# Tuning an antibody Fv against ZapA

The target is the cell division protein ZapA from Acidobacteriota, possibly just one domain of it: MGARSTTTAVEIFGSVYYVRGSDNDGDSLRELASVVDSKMREVAAQVATVDTAKLAVLTALNLADELSRCQKIQEGERDKVREKVRQLTQELQQALRD

The starting antibody Fv is: VH: EVQLVESGGGLVQPGGSLRLSCAASGFLFSLLAMSWVRQAPGKGLEWVSVIYPGGTAFYADSVKGRFTISRHNSKNTLYLQMNSLRAEDTAVYYCARLMPYGGVWGQGTTVTVSS VL: DIVMTQSPSFLSASVGDRVTITCRASQGINHKLAWYQQKPGKAPKLLIYAAELLNSGVPSRFSGSGSGTEFTLTISSLQPEDFATYYCQQYFNPTSYTFGQGTKLEIK

Backbone model:
Amino acid sequence: MGARSTTTAVEIFGSVYYVRGSDNDGDSLRELASVVDSKMREVAAQVATVDTAKLAVLTALNLADELSRCQKIQEGERDKVREKVRQLTQELQQALRD
Amino acid sequence: EVQLVESGGGLVQPGGSLRLSCAASGFLFSLLAMSWVRQAPGKGLEWVSVIYPGGTAFYADSVKGRFTISRHNSKNTLYLQMNSLRAEDTAVYYCARLMPYGGVWGQGTTVTVSS
Amino acid sequence: DIVMTQSPSFLSASVGDRVTITCRASQGINHKLAWYQQKPGKAPKLLIYAAELLNSGVPSRFSGSGSGTEFTLTISSLQPEDFATYYCQQYFNPTSYTFGQGTKLEIK
Repeated sequence: MGARSTTTAVEIFGSVYYVRGSDNDGDSLRELASVVDSKMREVAAQVATVDTAKLAVLTALNLADELSRCQKIQEGERDKVREKVRQLTQELQQALRD
Repeated sequence: EVQLVESGGGLVQPGGSLRLSCAASGFLFSLLAMSWVRQAPGKGLEWVSVIYPGGTAFYADSVKGRFTISRHNSKNTLYLQMNSLRAEDTAVYYCARLMPYGGVWGQGTTVTVSS
Repeated sequence: DIVMTQSPSFLSASVGDRVTITCRASQGINHKLAWYQQKPGKAPKLLIYAAELLNSGVPSRFSGSGSGTEFTLTISSLQPEDFATYYCQQYFNPTSYTFGQGTKLEIK
């Protein structure tokens, strides 16, 4: 958050929203709004509903699923690094005995 | 800074194929819908295609079945595969983030379809 | 597809004039309309989005209004650098992003 609050206009799936943030957040908020809008439009093209609230919930669920997958991949990469370090340590210890 | 840079234009014979590329930088490319827009010499802007983050794509009727839009999200690159080219496909081709995604355009790449 | 029709196709005006360009949609598009300016040899530049919101860095002499099917772009005091072609574009339909045919503005 910046030092003071301002209102930024963002457009998401056909509606303009006024979102509070700092003066420095305006471009960031518009970029995030564009991401939400892009996902909502993609979901809308795939389902047979025009209910905006249902589309928003489906969009939020899709984004939550993507976040969950990203977190699992990130944890898996950390585990792979830990295992490789362990393997290399064991190999070095073996070489030193010989 | 947001940038879009097209490449791959050139001279091609009718019935030929060409693949355009667009390198994107300075924004969350993998999470945003991207479009191609073209402009024939002396004519107006014509929307060609859009591709959404998940790969869902739509096309103008004039190019359906001949053009394929695609994206490589880890490379921040948008593509347009153009097959069965016709003289009326001659245009400057722009890579764009159209509204509602900020209205950002590249400088275009020229495709000329001529015998 | 939503057909976007601009009028006039061609406009000539003097520096300092107030000019208005109109755009009509073949069906209701709410406020989902953008205006672009294109100078010869250059890519289009966004002026107005959501029918009336001014894009960052665009001079305040530009304004937009309208909703539904009828939209206007107004330049309150025409400047020499405003000589260009102007396009409207609807983004109501997520499967097609159609443009108007353009309005060429010449400065006398």

Numbering is sequential along each chain. Binder residues carry VH or VL, and unprefixed residues are the target's. The site centres on a helical face running from E31 through S38, R41 and E42 to Q46, beside strand and loop residues such as E11, F13 and G14.

All structures and binding effects here are computed, not measured, and may be mistaken. Each variant is made from, and compared with, the best design so far, called the template.

## 1. VH Y52H

Is VH Y52H predicted to help or harm binding? It harms, so the template stays. VH Y52 rests against R41 and E42, whereas the histidine variant cannot be placed reliably. The smaller ring may cover these long side chains poorly.

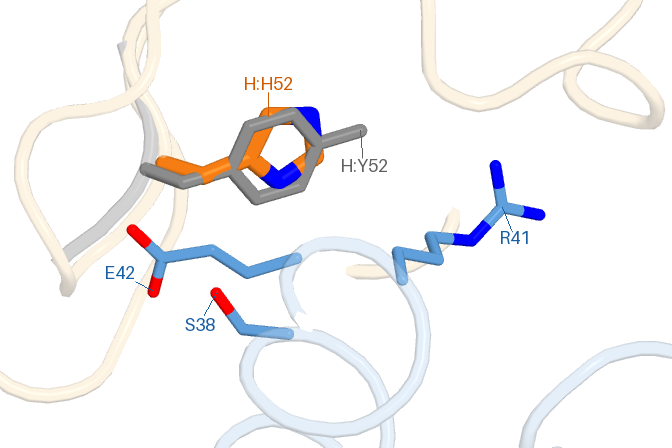
VH Y52H is overlaid on the template's pose, with the old side chain gray, the new orange, and target S38, R41 and E42 blue. Each close-up shows one of several predicted models, with close polar atoms joined by dashes; the description keeps to bonds found in a majority of the models.

## 2. VH Y101W

Could you say whether VH Y101W is a favourable change? Yes, the prediction is favourable, and this becomes the template. The tyrosine lies along S34, D37 and S38 and hydrogen-bonds to D37. Tryptophan keeps all this, reaches R41 and bonds to S38, so its broader ring probably fits the helix more fully.

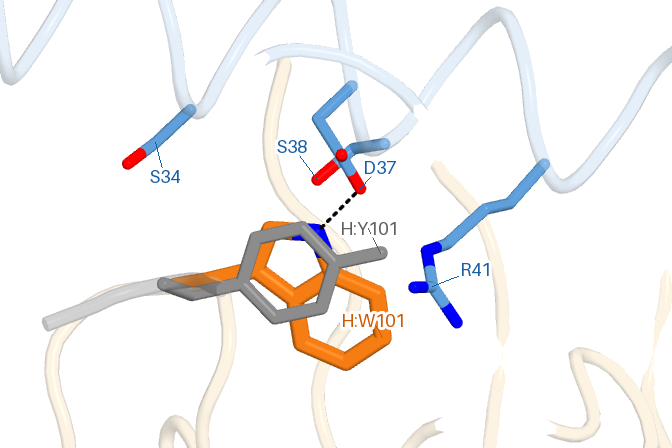
VH Y101W is shown with S34, D37, S38 and R41.

## 3. VH T56N

Would VH T56N be expected to bind better or worse than the template? Worse, so it is dropped. Asparagine still hydrogen-bonds to E42 and Q46, but its packing moves from E42 to Q46, and VH positions 55 and 56 lose their backbone bonds to E42. Branched threonine may help shape the loop around that carboxylate.

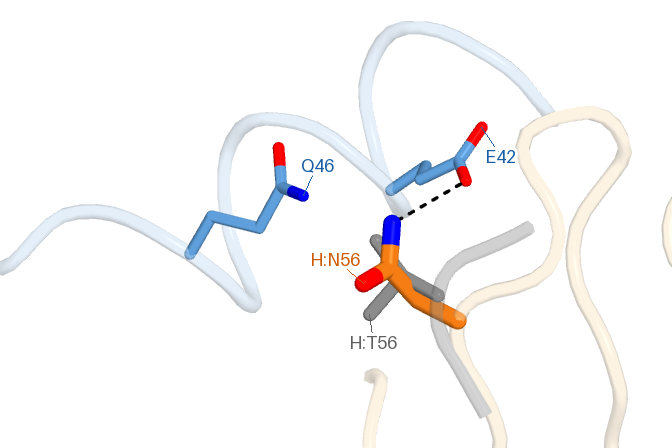
VH T56N is shown with E42 and Q46.

## 4. VH M99T, VL T95R

What do VH M99T and VL T95R do to binding? Predicted binding strengthens, and both are kept. Neither residue at VH 99 touches the target steadily. VL T95 only grazes A45, while the longer arginine leans on it and hydrogen-bonds to its backbone. That may contribute, but neither mutation is tested alone.

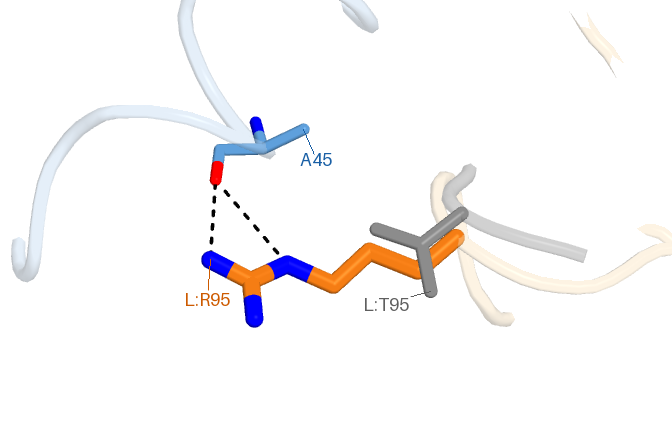
VL T95R is shown with A45.

## 5. VL S96V

Does VL S96V help, hurt or make no difference? It is predicted to be about neutral and is not kept. Neither serine nor valine makes lasting contact with the target, which probably explains the indifference.

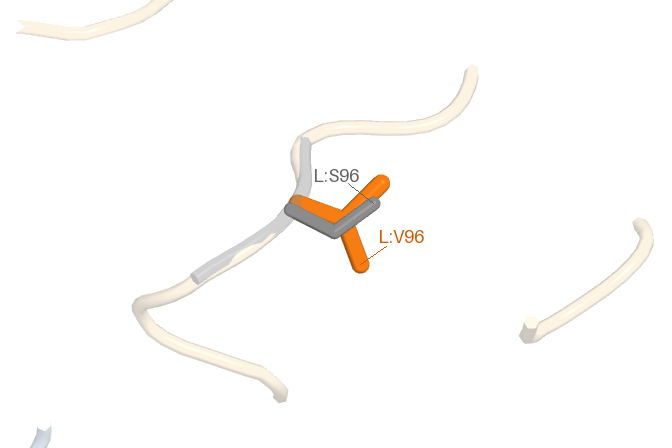
VL S96V is shown, with no target residue near enough to draw.

## 6. VH F27L, VH P53A, VL Y97M

Do VH F27L, VH P53A and VL Y97M help or harm? They greatly harm predicted binding and are dropped. VH 27 loses its faint touch on E31, VH 53 leaves S38 and merely brushes E42, and methionine cannot replace the hydroxyl of VL Y97 in bonding to R41.

Although VH L28 gains V35, the backbone bonds from VH G55 and VH T56 to E42 disappear, as does the VH W101 bond to S38. Proline may brace its loop, but the blame cannot be divided.

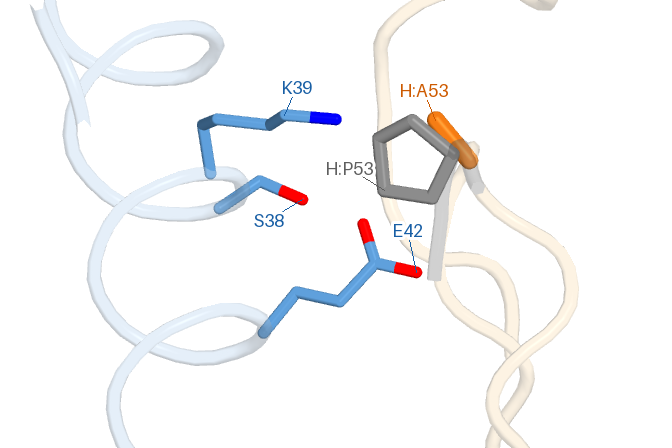
VH P53A is shown with S38, K39 and E42.

## 7. VH T56L, VH W101N, VL Y97E

Are VH T56L, VH W101N and VL Y97E favourable together? The prediction is neutral, so the template stands. Leucine touches E42 and Q46 without threonine's hydrogen bonds. Asparagine leaves tryptophan's helical patch for R30 and the E11 backbone. Glutamate turns a hydrogen bond with R41 into a salt bridge, while VH R97 loses its bridge to E31. Gains and losses plausibly cancel.

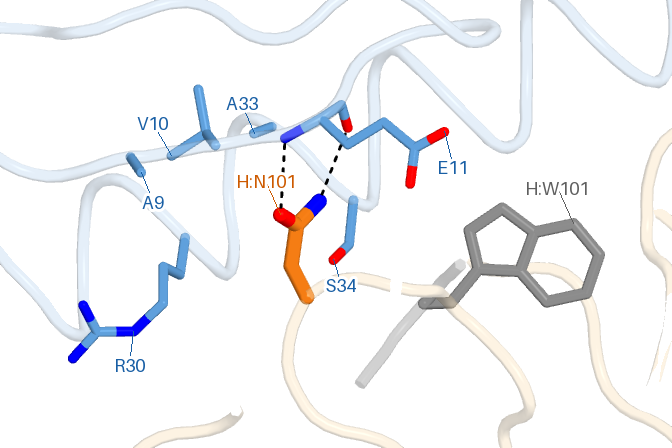
VH W101N is shown near E11, R30 and S34, with the old binder overlaid on the new pose.

## 8. VH P100G

Would VH P100G be expected to bind better or worse? About the same, so it is not adopted. Proline rests on R41, whereas glycine only grazes E11. Its neighbours seem to compensate: VH T99 takes over at R41, and VH W101 moves from S34 and D37 toward D27 and R30.

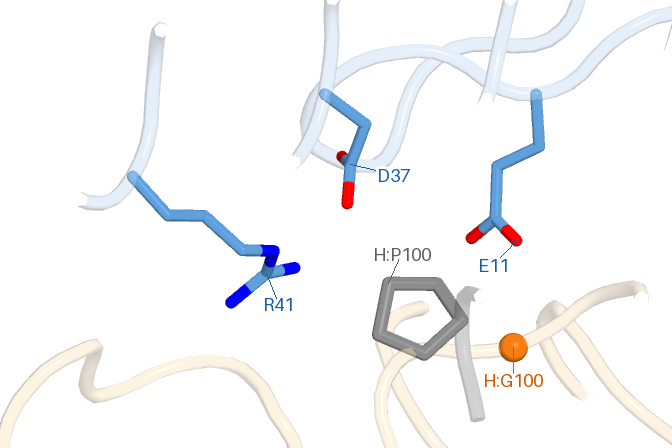
VH P100G is shown with E11, D37 and R41.

## 9. VH Y52Q

What consequence does VH Y52Q have? Predicted binding becomes much weaker, and tyrosine stays. No reliable pose emerges, so the new contacts are unknown. Together with the histidine result, this suggests that R41 and E42 favour a large aromatic surface that hydrogen-bonding ability cannot replace.

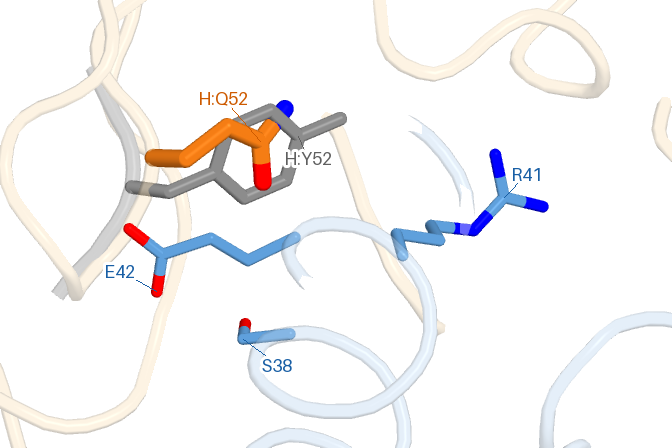
VH Y52Q is overlaid on the template's pose beside S38, R41 and E42.

## 10. VL Y91W

How would you rate VL Y91W: helpful, hurtful or neutral? It hurts predicted binding badly and is dropped. In the template, the tyrosine hydrogen-bonds to E11. Tryptophan lies against E11 and R41 and keeps the backbone bond to R41, but loses the bond to E11. VH P100 also leaves R41, and VH W101 leaves D37, suggesting that the extra bulk displaces the neighbouring loop.

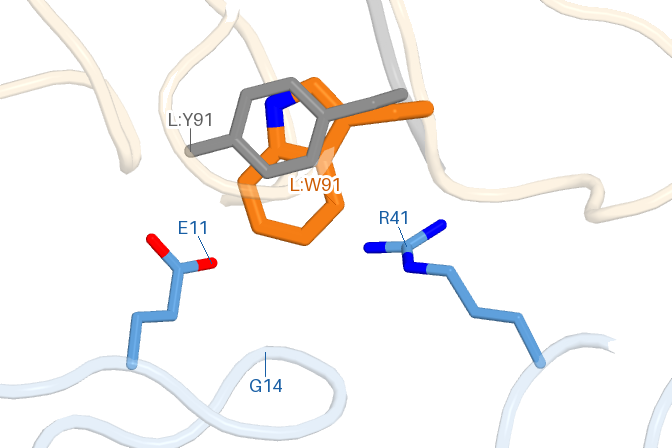
VL Y91W is shown with E11, G14 and R41.

## 11. VL K32A

Put plainly, does VL K32A help or harm? It is predicted to help and joins the template. Lysine touches G14 but holds a positive charge near the equally positive R41. Alanine has no lasting contact, so relief from repulsion probably outweighs the lost packing.

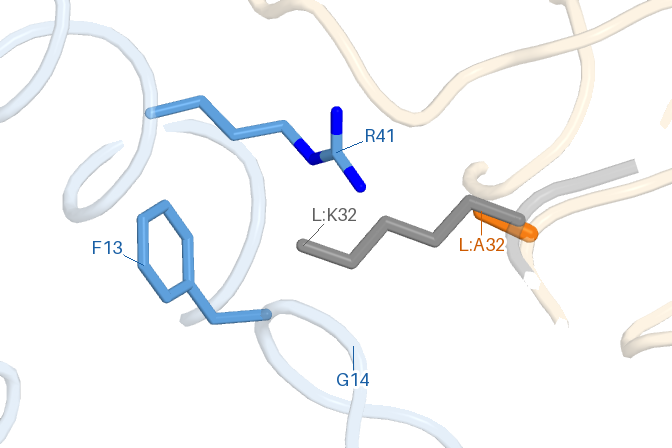
VL K32A is shown with F13, G14 and R41.

## 12. VH P100G, VL Y91H, VL P94W

Is combining VH P100G, VL Y91H and VL P94W favourable? Yes, the prediction improves, and all three carry forward. Tryptophan extends the coverage of VL 94 from R41 and A45 to F13 and A44. Histidine preserves tyrosine's bonds to E11 and R41, and glycine again yields R41 to VH T99. VL N30 gains G14, while VL R95 releases A45 and VL Y97 loses its bond to R41.

The wider nonpolar contact is a tempting explanation, since glycine alone was neutral earlier, but no variant isolates it.

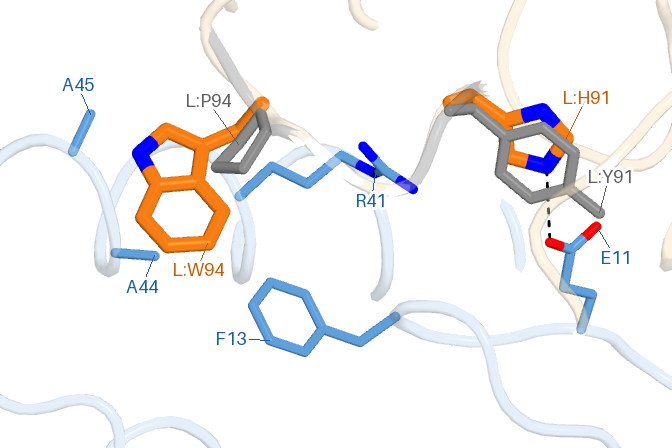
VL P94W and VL Y91H are shown with E11, F13, R41, A44 and A45.

## 13. VH F27K, VH R97K, VH G100K

Would a variant with VH F27K, VH R97K and VH G100K bind better or worse? Worse, by prediction, so it is dropped. VH 100 swaps a faint touch on E11 for a salt bridge to D37. However, VH 97 loses its bridge to E31, VH 27 stops brushing E31, and VH T99 leaves R41. The new charge pair apparently cannot repay the losses.

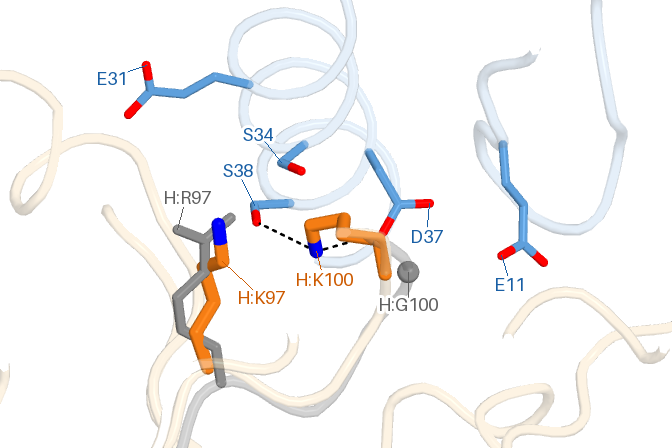
VH G100K and VH R97K are shown with E11, E31, S34, D37 and S38.

## 14. VH A33P, VH W101P, VL W94P

What follows from VH A33P, VH W101P and VL W94P? Computed binding weakens, and the template stays. Proline has no backbone NH, which fits the loss of the VH 33 hydrogen bond to S38. VH W101, by now lying on D27, R30 and E31 with a backbone bond to S34, gives way to a proline touching only R30. VL 94 loses F13, and backbone bonds to E42 also go. Any of these could matter.

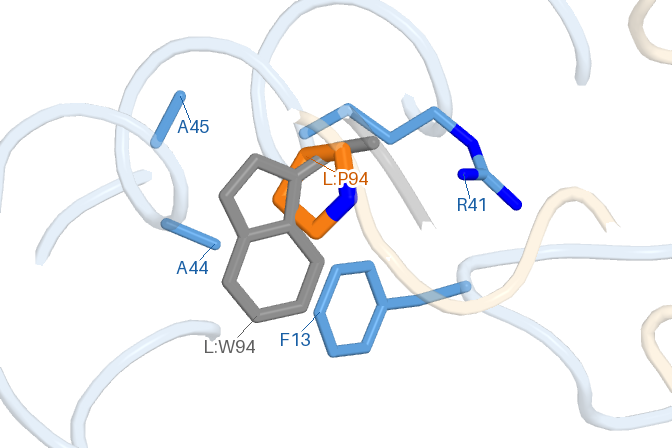
VL W94P is shown with F13, R41, A44 and A45.

## 15. VH G100S

Is VH G100S helpful, hurtful or neutral? It is modelled as neutral, and glycine stays. Where glycine grazes E11, serine bonds to that residue's backbone and nestles against E11 and D37. Losing the VH R97 bridge to E31 and the VH T99 contact with R41 may offset the gains.

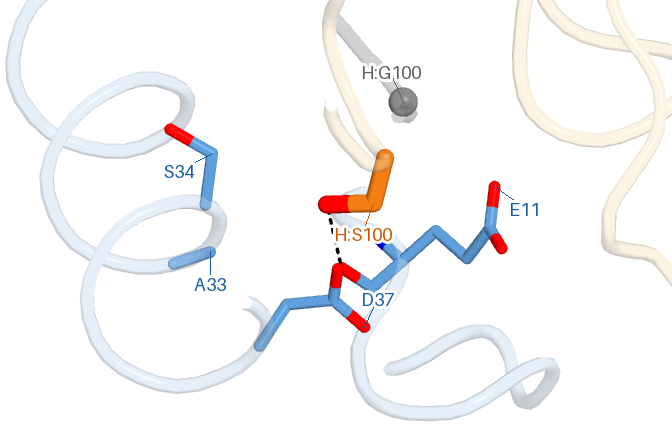
VH G100S is shown with E11, S34 and D37.

## 16. VH Y52E, VH R97K, VL N30L

Do VH Y52E, VH R97K and VL N30L help or harm? They severely harm predicted binding and are dropped. Without a trustworthy pose, only what is removed is known: the ring against R41 and E42, the arginine paired with E31, and the asparagine bonded to G14 and S15. Earlier variants make VH 52 a suspect, though all three may contribute.

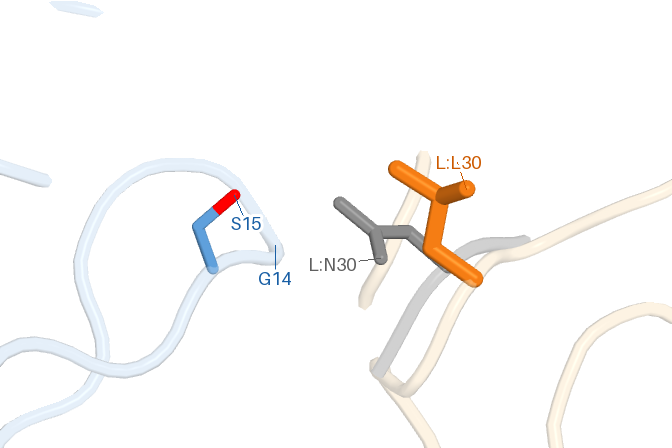
VL N30L is overlaid on the template's pose beside G14 and S15.

## 17. VH L31M, VL A50V

Could you say whether VH L31M and VL A50V are favourable? No, the prediction is unfavourable, and neither is kept. Methionine meets V35 as leucine does. Valine still touches E11 but loses alanine's backbone bond to it, while VH R97 loses its E31 bridge and VL N30 its S15 bond. Crowding by valine is possible, though methionine's share is unknown.

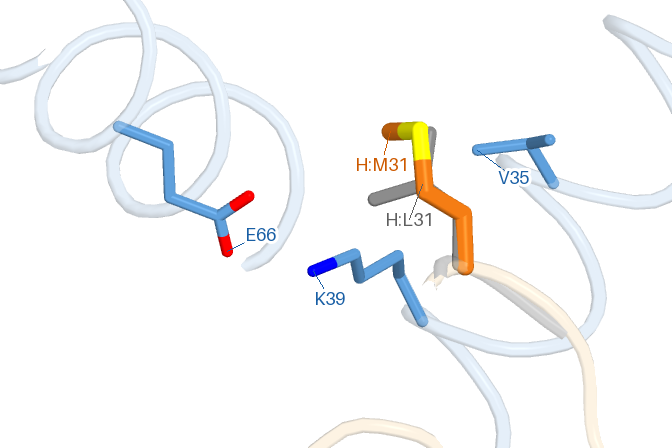
VH L31M is shown with V35, K39 and E66.

## The resulting design

The best design overall is variant 12: VH: EVQLVESGGGLVQPGGSLRLSCAASGFLFSLLAMSWVRQAPGKGLEWVSVIYPGGTAFYADSVKGRFTISRHNSKNTLYLQMNSLRAEDTAVYYCARLTGWGGVWGQGTTVTVSS VL: DIVMTQSPSFLSASVGDRVTITCRASQGINHALAWYQQKPGKAPKLLIYAAELLNSGVPSRFSGSGSGTEFTLTISSLQPEDFATYYCQQHFNWRSYTFGQGTKLEIK

It carries VH M99T, VH P100G, VH Y101W, VL K32A, VL Y91H, VL P94W and VL T95R. It is predicted to bind far better than the start, with a confidently modelled interface.

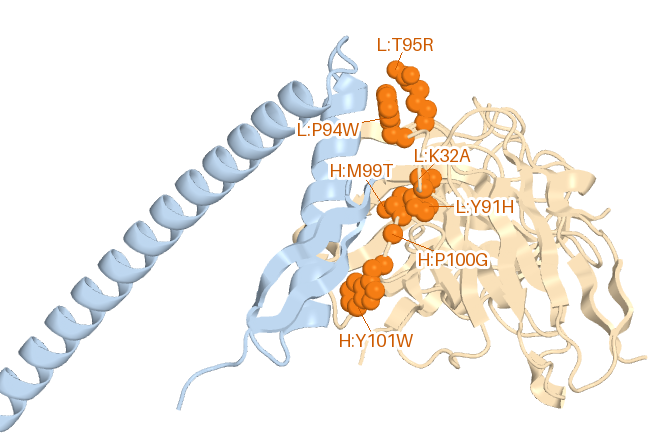
The whole complex is shown with the target pale blue, the binder pale orange, and side chains that differ from the start as orange spheres.

## What ZapA wants from a binder

The predictions favour broad aromatic side chains along the helix: tyrosine at VH 52 against R41 and E42, and tryptophan at VH 101. Tryptophan at VL 94, spanning F13 and the helix, is supported only in combination. At VL 91 they favour a modest ring that can hydrogen-bond to E11, such as tyrosine or histidine, and at VL 32 a small, uncharged residue.

They also favour preserving the polar anchors: the loop from VH G54 to VH T56 around E42 and, on evidence from combined mutations, the VH A33 backbone at S38 and VH R97 at E31.

The changes they discourage are smaller polar residues at VH 52, asparagine at VH 56, tryptophan at VL 91 and a positive charge at VL 32 beside R41. A new contact may bring no predicted gain when it displaces existing ones.